Substitutions in a minibinder against a fungal thioesterase domain-containing protein

The target is a thioesterase domain-containing protein from leotiomyceta.

Target sequence: MSISELEHVRGVWGRTKNDSAIYRLLLSDVQIVSATRGQMQARLDLTPDHVNSRGTIHGAVSASIMDWAGGMAIATHGYEKTGASVDIHVSYLSTAHAGDTLNINAVADRVGKSMAFTTIKISRLVDGEPGPLVATGSHTKFLPVSKENREPKN

Starting binder sequence: SSALEDFQRLKREDVEEVGEPIDLEIVQRGDEIEVIFTLRNRRDREIAFAFVDDFMDLAAEHGLERRLIIQPNRIIFIAGGHHHH

Backbone model:
Amino acid sequence: MSISELEHVRGVWGRTKNDSAIYRLLLSDVQIVSATRGQMQARLDLTPDHVNSRGTIHGAVSASIMDWAGGMAIATHGYEKTGASVDIHVSYLSTAHAGDTLNINAVADRVGKSMAFTTIKISRLVDGEPGPLVATGSHTKFLPVSKENREPKN
Amino acid sequence: SSALEDFQRLKREDVEEVGEPIDLEIVQRGDEIEVIFTLRNRRDREIAFAFVDDFMDLAAEHGLERRLIIQPNRIIFIAGGHHHH
């Protein structure tokens, strides 16, 4: 019996969260709440460490989420190592504050032989549901060529 | 003062404050201002993100749309541009 996409993605995150100071500083409290093939959803409670002196979310926090979540979306396809970044595009649509909870939805739009294309949406939770978009973005990655990272066919 | 003049002032202030070499250029392209960081290493990336936070706030004060493009050796912050309906 294979493990679920959620168990797999949580395992990948657990093994990689300490490899980056930025991930440790900004994303250590992120909670991956669901994952299916091609999709991952996560939540992050914003603290004073995520906001500037005006109380609004740092642009770097949203960008770090785009970086991380692109990798997690690819991991839902069974990858243990999710490759190298080609580019990340971020559009900043609204702000968020300490005490808000972010909903992070990441989709692997295409996972090809050599490249993967992902889309990430960050919204504020309002009454337990995704609300206004804080940022949207895309993350394109070169996939690893190692056979150990490829999902086996049945 | 204009958004471009304020961006140039902020560049000078941030460069002086960090006290380390950082390669950045500010370019006006039509109705957009681009702040372009050329990155040599991880430290340059960290500095660029700190600067981006400042430019984000400044762009917001001017009511400008804000976008970011991140590449292995380059980060581009973009303020302004076409509004979609």
């Amino acid at each position: 019996m294979s493990i679920s996409e959620l168990e797999h993605v949580r395992g990948v995150w657990g093994r990689t969260k300490n490899d980056s100071a930025i991930y440790r500083l900004l994303l250590s409290d992120v909670q991956i709440v669901s994952a299916t093939r091609g999709q991952m959803q996560a939540r992050l409670d914003l603290t004073p460490d995520h906001v500037n002196s005006r109380g609004t979310i740092h642009g770097a926090v949203s960008a770090s989420i785009m970086d991380w979540a692109g990798g997690m979306a690819i991991a839902t396809h069974g990858y243990e190592k999710t490759g190298a970044s080609v580019d990340i595009h971020v559009s900043y649509l609204s702000t968020a504050h300490a005490g808000d909870t972010l909903n992070i939805n990441a989709v692997a739009d295409r996972v090809g032989k050599s490249m993967a294309f992902t889309t990430i949406k960050i919204s504020r939770l309002v009454d337990g549901e995704p609300g206004p978009l804080v940022a949207t973005g895309s993350h394109t990655k070169f996939l690893p060529v190692s056979k150990e990272n490829r999902e086996p066919k049945n | 003062s204009s958004a471009l003049e304020d961006f140039q002032r902020l560049k000078r202030e941030d460069v002086e404050e960090v006290g380390e070499p950082i390669d950045l250029e500010i370019v006006q392209r039509g109705d957009e201002i681009e702040v372009i960081f050329t990155l040599r290493n991880r430290r340059d990336r960290e500095i660029a993100f700190a600067f981006v936070d400042d430019f984000m706030d400044l762009a917001a004060e001017h009511g400008l749309e804000r976008r970011l493009i991140i590449q292995p050796n380059r980060i581009i912050f973009i303020a302004g541009g076409h509004h979609h309906h």

No experiment stands behind the structures or binding outcomes given here; all are computed predictions.

Carrying Phe49 to Gly and Leu68 to Val, the first mutant is predicted to be a far weaker binder than the starting design, which remains the incumbent, or best design so far. In that design, Phe49 in the binder's second helix rests on the target's helical Ala60 and Ala63. Leu68, in the binder's third strand, lies against target Tyr92 and forms a backbone hydrogen bond with target Val90. The mutant cannot be placed on the target with confidence. Glycine removes a hydrophobic side chain and destabilizes helices, but its effect is not separable from the valine's.

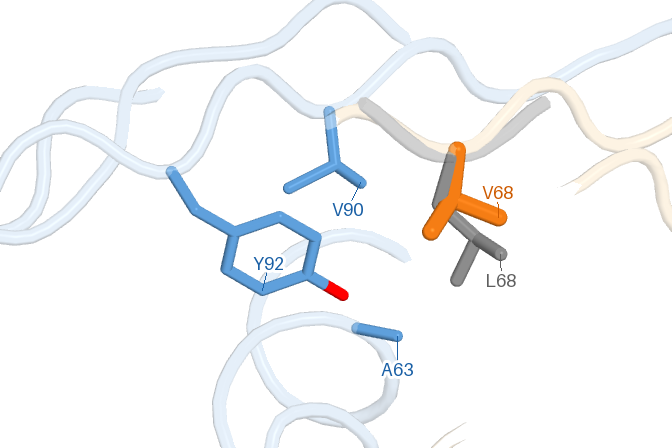
Leu68 to Val, overlaid on the earlier design's pose near target Ala63, Val90 and Tyr92, with the old side chain gray, the new one orange and target residues blue. Throughout, dashed lines are the polar contacts of just the one model drawn; a bond that most other predictions lack is treated as absent in the text.

With Asp57 to His and Ile69 to Ser, the mutant is predicted to bind about as strongly as the incumbent, which is retained. In the binder's helix, Asp57 hydrogen bonds to target Asn52, whereas histidine leans on and hydrogen bonds to Arg54 in the same loop. In the strand, serine gives up most of the isoleucine's contact with target His89, and binder Asp53 also loses its packing against target His58. The gains and losses may offset each other.

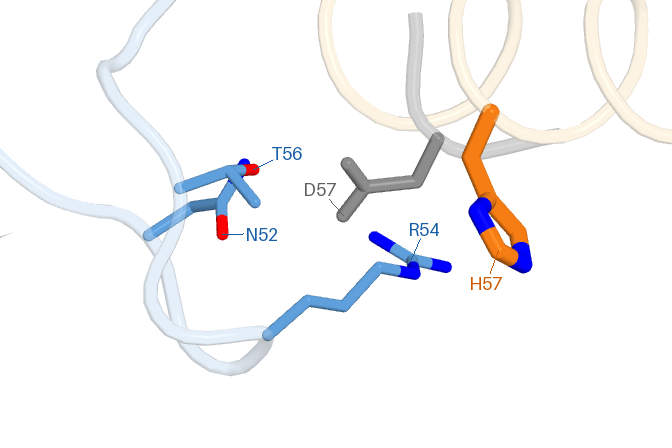
Asp57 to His, with target Asn52, Arg54 and Thr56.

If the binder is given Leu68 to Ala, it is expected to bind the target far better, and this mutant becomes the incumbent. Alanine preserves both the backbone hydrogen bond to target Val90 and the contact with target Tyr92. Binder Phe49 now also reaches target Gly59, although binder Asp53 no longer lies against target His58. A plausible inference is that leucine crowds this site and a methyl group lets the two proteins fit more comfortably.

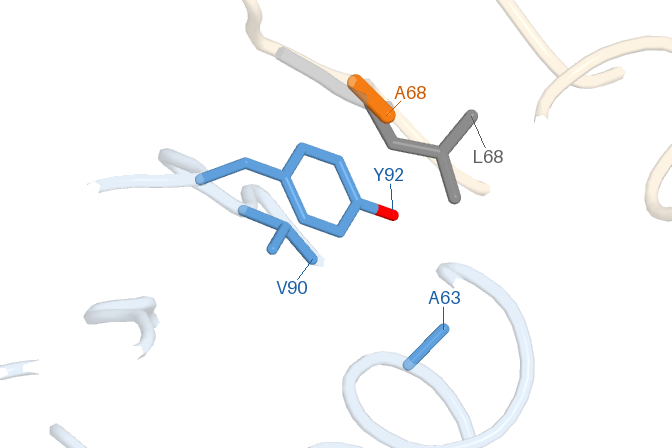
Leu68 to Ala, with target Ala63, Val90 and Tyr92.

Carrying Ala68 to Met and Gln71 to Met, the binder is modelled as weaker than the incumbent, and neither substitution is kept. Met68 makes the same contacts with target Val90 and Tyr92 as alanine, but binder Phe49 loses its contact with target Gly59. Further along the strand, Met71 lies against target Asp87, which the glutamine only grazes. Renewed crowding at position 68 would fit the result, though a nonpolar side chain beside an acidic residue may also contribute.

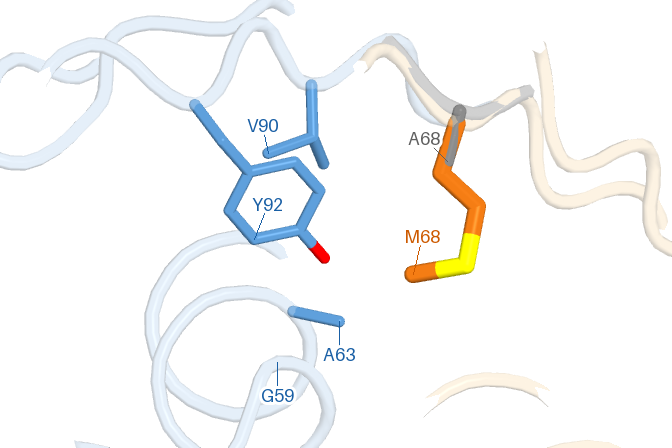
Ala68 to Met, with target Gly59, Ala63, Val90 and Tyr92.

The mutant with Met56 to Leu and Asp57 to Ile is predicted to bind more strongly than the incumbent, and replaces it. Both positions lie in the binder's second helix. Leucine takes over the methionine's contact with target Tyr92. Isoleucine stays against target Arg54 but gives up the salt bridge that Asp57 forms with it in the previous incumbent. The less flexible leucine may suit the aromatic ring, and isoleucine may suit the aliphatic stem of the arginine, but neither substitution can be credited alone.

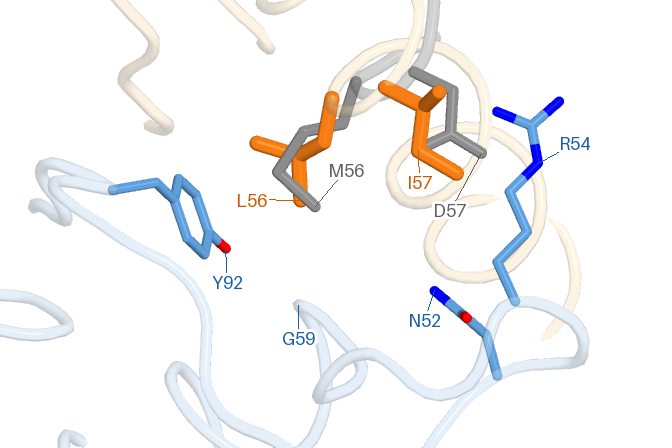
Met56 to Leu and Asp57 to Ile, with target Asn52, Arg54, Gly59 and Tyr92.

Given Phe49 to Met and Ile70 to Leu, the binder is predicted to bind better, and both substitutions pass into the new incumbent. Met49 touches target Ala60 but not Ala63, whereas the phenylalanine touches both. Leu70 retains the strand's backbone hydrogen bond to target Ile88 and loses the packing against that residue. The contacts therefore do not explain the gain, although both positions remain hydrophobic and the new shapes may simply fit with less strain.

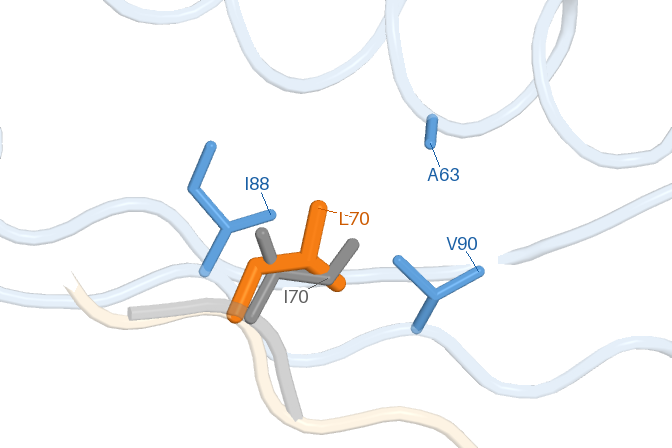
Ile70 to Leu, with target Ala63, Ile88 and Val90.

Carrying Arg66 to Met and Arg67 to Met, the binder is computed to be weaker than the incumbent, so both arginines stay. At this end of the binder's third strand, Met66 preserves the backbone hydrogen bond and packing with target Tyr92. Met67 only brushes the target strand from His89 to Tyr92, whereas Arg67 rests on Ser91. The looser contact could matter, as could the removal of two positive charges.

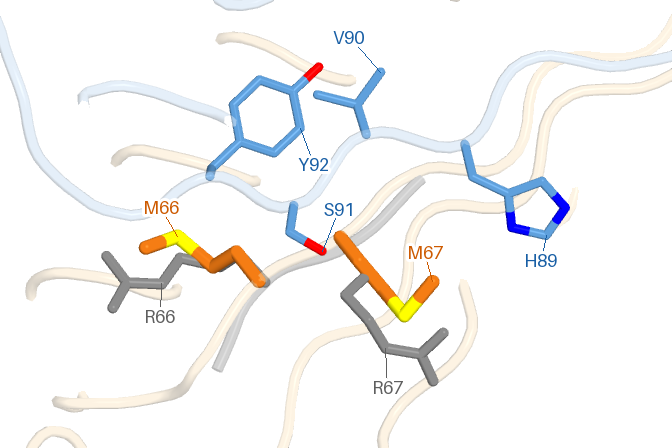
Arg66 to Met and Arg67 to Met, with target His89, Val90, Ser91 and Tyr92.

With Asp53 to Glu and Arg66 to Ile, the mutant is expected to bind less strongly than the incumbent and is set aside. In the incumbent, helical Asp53 lies against target His58 and hydrogen bonds both to it and to the backbone of target Gly59. The longer glutamate keeps the packing and the Gly59 bond but exchanges the His58 bond for one to target Asn52. Ile66 contacts target Tyr92 as arginine does. Either the redirected hydrogen bond or the loss of the arginine could be responsible.

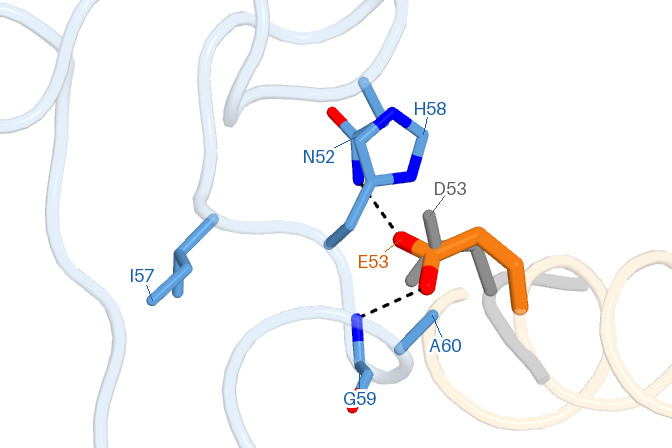
Asp53 to Glu, with target Asn52, Ile57, His58, Gly59 and Ala60.

If the binder is given Ala68 to Val, it is predicted to bind worse, and the alanine is retained. Valine keeps the backbone hydrogen bond to target Val90 and adds contact with target Tyr92, which Ala68 lacks in the present incumbent. Binder Leu70 also gains contact with target Ile88. These additions bring no predicted benefit, even though valine generally favors strands, which suggests that the site has little room beyond a methyl group.

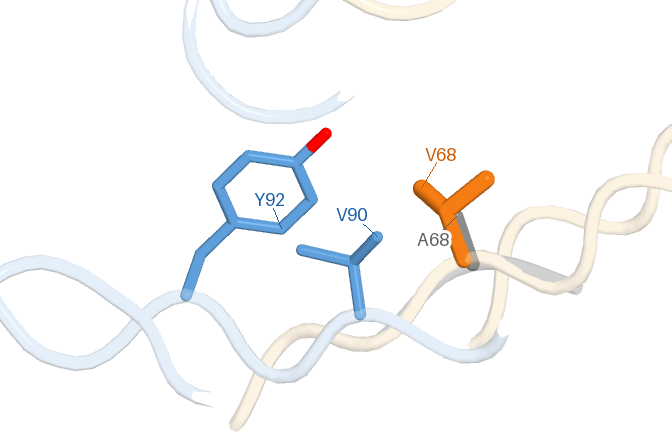
Ala68 to Val, with target Val90 and Tyr92.

Carrying Ile57 to Ala and Leu70 to Phe, the binder is modelled as weaker than the incumbent, which stands. Alanine is too short to maintain more than a glancing contact with target Arg54. Phe70 preserves the backbone hydrogen bond to target Ile88 and spreads over the target's Ala63, Ile88 and Val90. That broader hydrophobic contact may fail to offset the loss at position 57, or the ring may itself be too bulky.

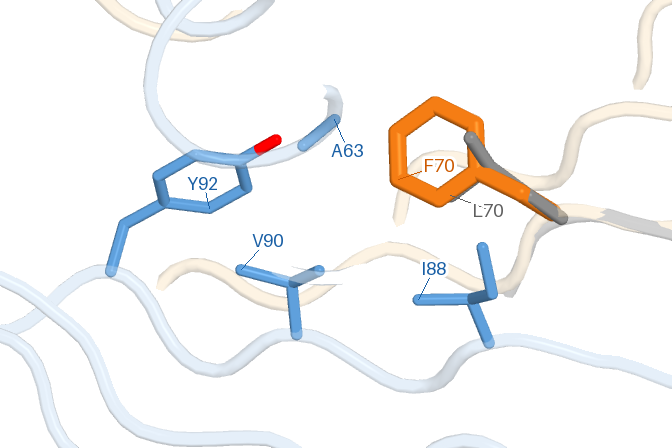
Leu70 to Phe, with target Ala63, Ile88, Val90 and Tyr92.

The mutant with Arg66 to Asp and Ile69 to Val is predicted to bind far less strongly than the incumbent and is dropped. Asp66 maintains the backbone hydrogen bond and packing with target Tyr92, and Val69 still meets target His89. Only the contact between binder Arg67 and target Ser91 disappears, which explains little of so large a decline. The charge reversal, which also introduces a poor strand former, is a more plausible cause than the shortened isoleucine, but it is not tested alone.

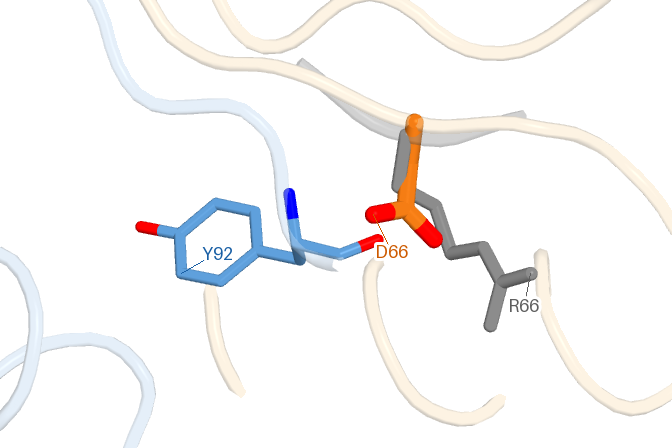
Arg66 to Asp, with target Tyr92.

Given Glu61 to Asp, the binder is expected to bind about as well as before, and the incumbent is unchanged. Both acids form a salt bridge from the binder's second helix to target Arg54. Elsewhere, binder Asp53 gains a hydrogen bond to the backbone of target Ala60, while binder Arg67 loses contact with target Ser91. The flexible arginine of the target can apparently pair with an acid of either length.

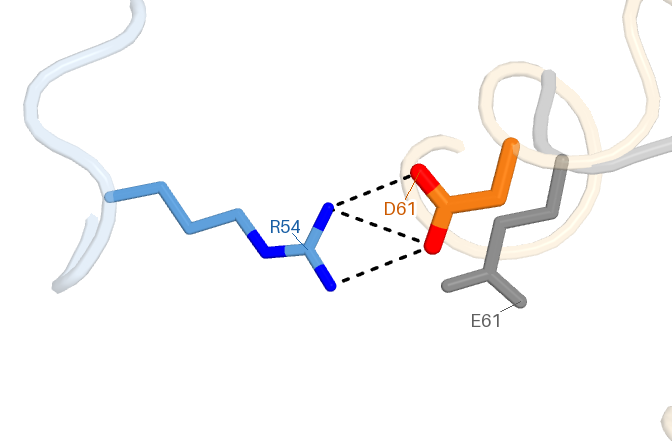
Glu61 to Asp, with target Arg54.

Carrying Gln71 to Arg, the binder is computed to be about as strong as the incumbent, so the glutamine stays. Gln71 in the binder's strand now lies against target Asp87, and arginine keeps that contact while adding a salt bridge. The lack of a clear gain may reflect the cost of ordering a long side chain and stripping water from two charged groups.

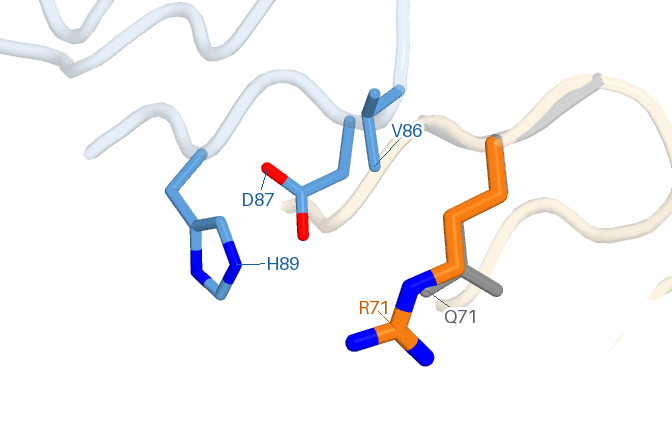
Gln71 to Arg, with target Val86, Asp87 and His89.

The Arg67 to Tyr mutant is expected to bind less strongly than the incumbent and is not carried forward. Tyrosine rests on target Ser91 just as arginine does, so the contacts offer no explanation. Since this substitution is made alone, it suggests that the arginine's charge or flexible reach provides something an aromatic ring does not.

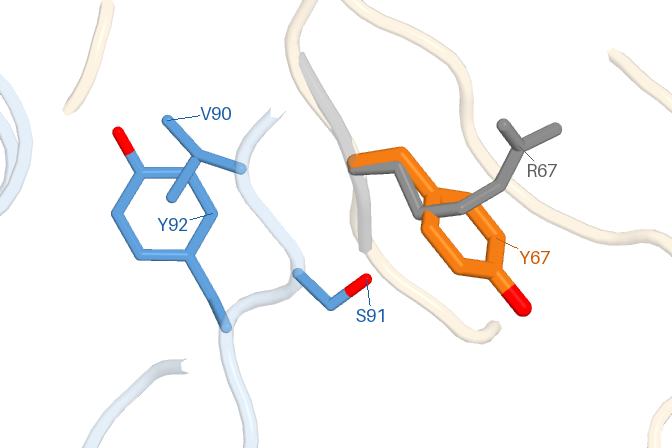
Arg67 to Tyr, with target Val90, Ser91 and Tyr92.

If the binder is given Arg67 to Val, it is predicted to bind far worse, and the incumbent again holds. Valine still touches target Ser91, while binder Asp53 loses its packing against target His58. That loss also occurs in earlier mutants that fare no worse, so it is a doubtful explanation. The results with methionine, tyrosine and valine are all consistent with a preference for a long, positively charged side chain at position 67.

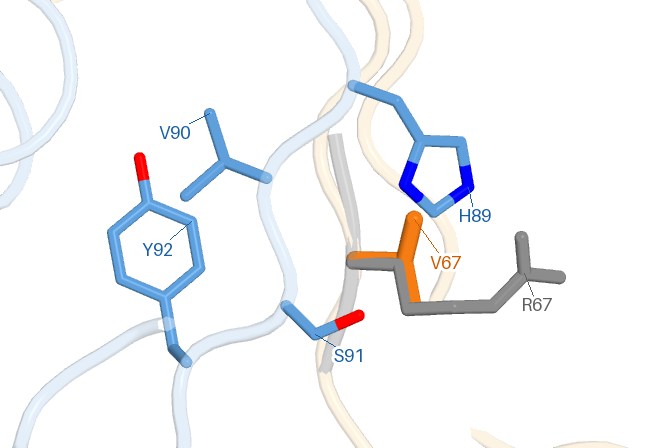
Arg67 to Val, with target His89, Val90, Ser91 and Tyr92.

Carrying Leu56 to His and Leu70 to Lys, the binder is expected to be far weaker than the incumbent, and both leucines are retained. The mutant has no reliable modelled placement, so its contacts cannot be read. In the incumbent, Leu56 lies against target Tyr92 and Leu70 pairs through its backbone with target Ile88. Polar groups at these largely nonpolar sites would be costly to bury, particularly the charged lysine, though the two effects are not separated.

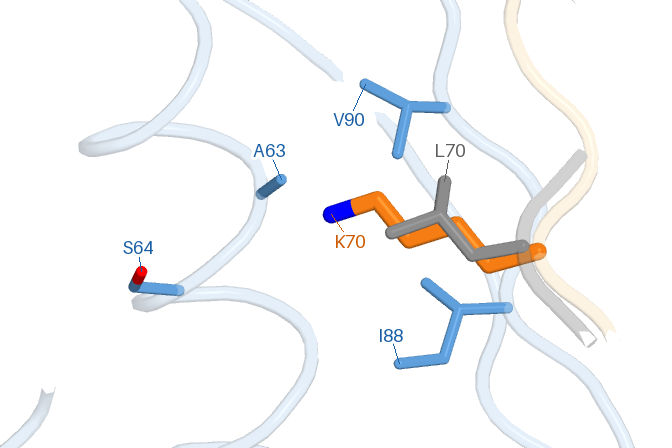
Leu70 to Lys, overlaid on the earlier design's pose near target Ala63, Ser64, Ile88 and Val90.

With Ile57 to Tyr and Ala68 to Phe, the mutant is predicted to bind far less strongly than the incumbent and is rejected. Its position on the target is too uncertain to show whether binder residue 57 still meets target Arg54, or whether residue 68 keeps its backbone bond to target Val90. A ring at position 68 plausibly obstructs the strand pairing, in line with the other large residues tried there, but the tyrosine may share responsibility.

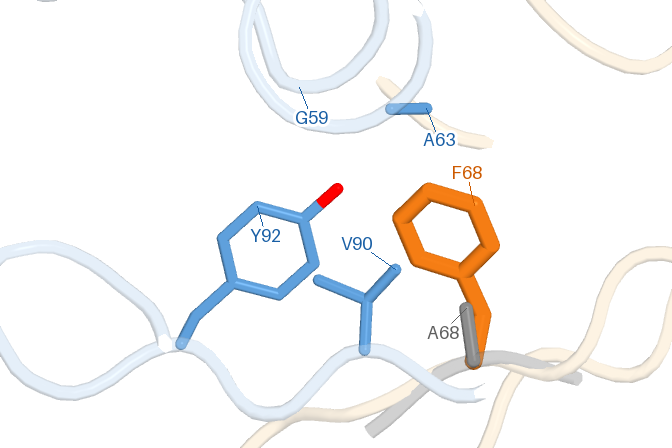
Ala68 to Phe, with target Gly59, Ala63, Val90 and Tyr92.

The best design overall carries Phe49 to Met, Met56 to Leu, Asp57 to Ile, Leu68 to Ala and Ile70 to Leu. It is predicted to bind far better than the starting design, and its interface is modelled with confidence.

Final binder sequence: SSALEDFQRLKREDVEEVGEPIDLEIVQRGDEIEVIFTLRNRRDREIAMAFVDDFLILAAEHGLERRAILQPNRIIFIAGGHHHH

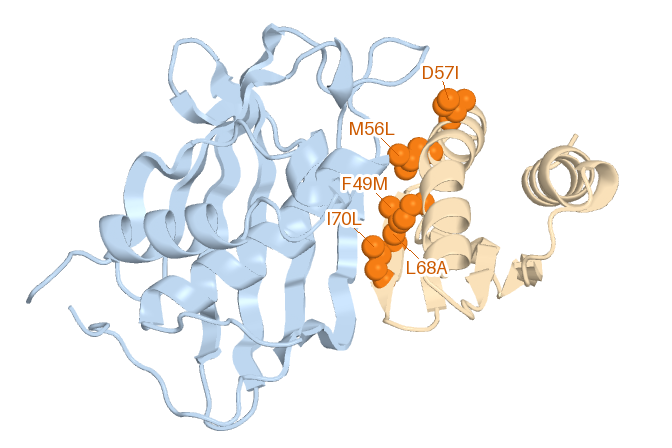
The final complex, with the target in pale blue, the binder in pale orange and the side chains that differ from the start as orange spheres.

The predictions favor a binder that pairs a strand with the target's strand, through backbone hydrogen bonds from positions 66, 68 and 70 to target Tyr92, Val90 and Ile88. The clearest side-chain preferences, each supported by single substitutions, are alanine at 68 and arginine at 67, opposite target Ser91. Arginine at 66 and leucine at 70 are also favored, on the less direct evidence of paired substitutions. Binder Ile69 meets target His89, and either glutamine or arginine serves at 71, beside target Asp87.

On the binder's helix, the favored arrangement places medium-sized nonpolar side chains against the target: Met49 on Ala60, the untested Val52 on Gly59 and Ala60, Leu56 on Tyr92 and Ile57 on Arg54. Binder Asp53 supplies hydrogen bonds to target His58 and Gly59, and either acid at 61 pairs with target Arg54. The predictions argue against bulk at 68 and uncharged replacements at 67 and, more tentatively, against glycine at 49, an acid at 66 and polar residues at 56 and 70. Added contacts alone do not reliably improve predicted binding to this target.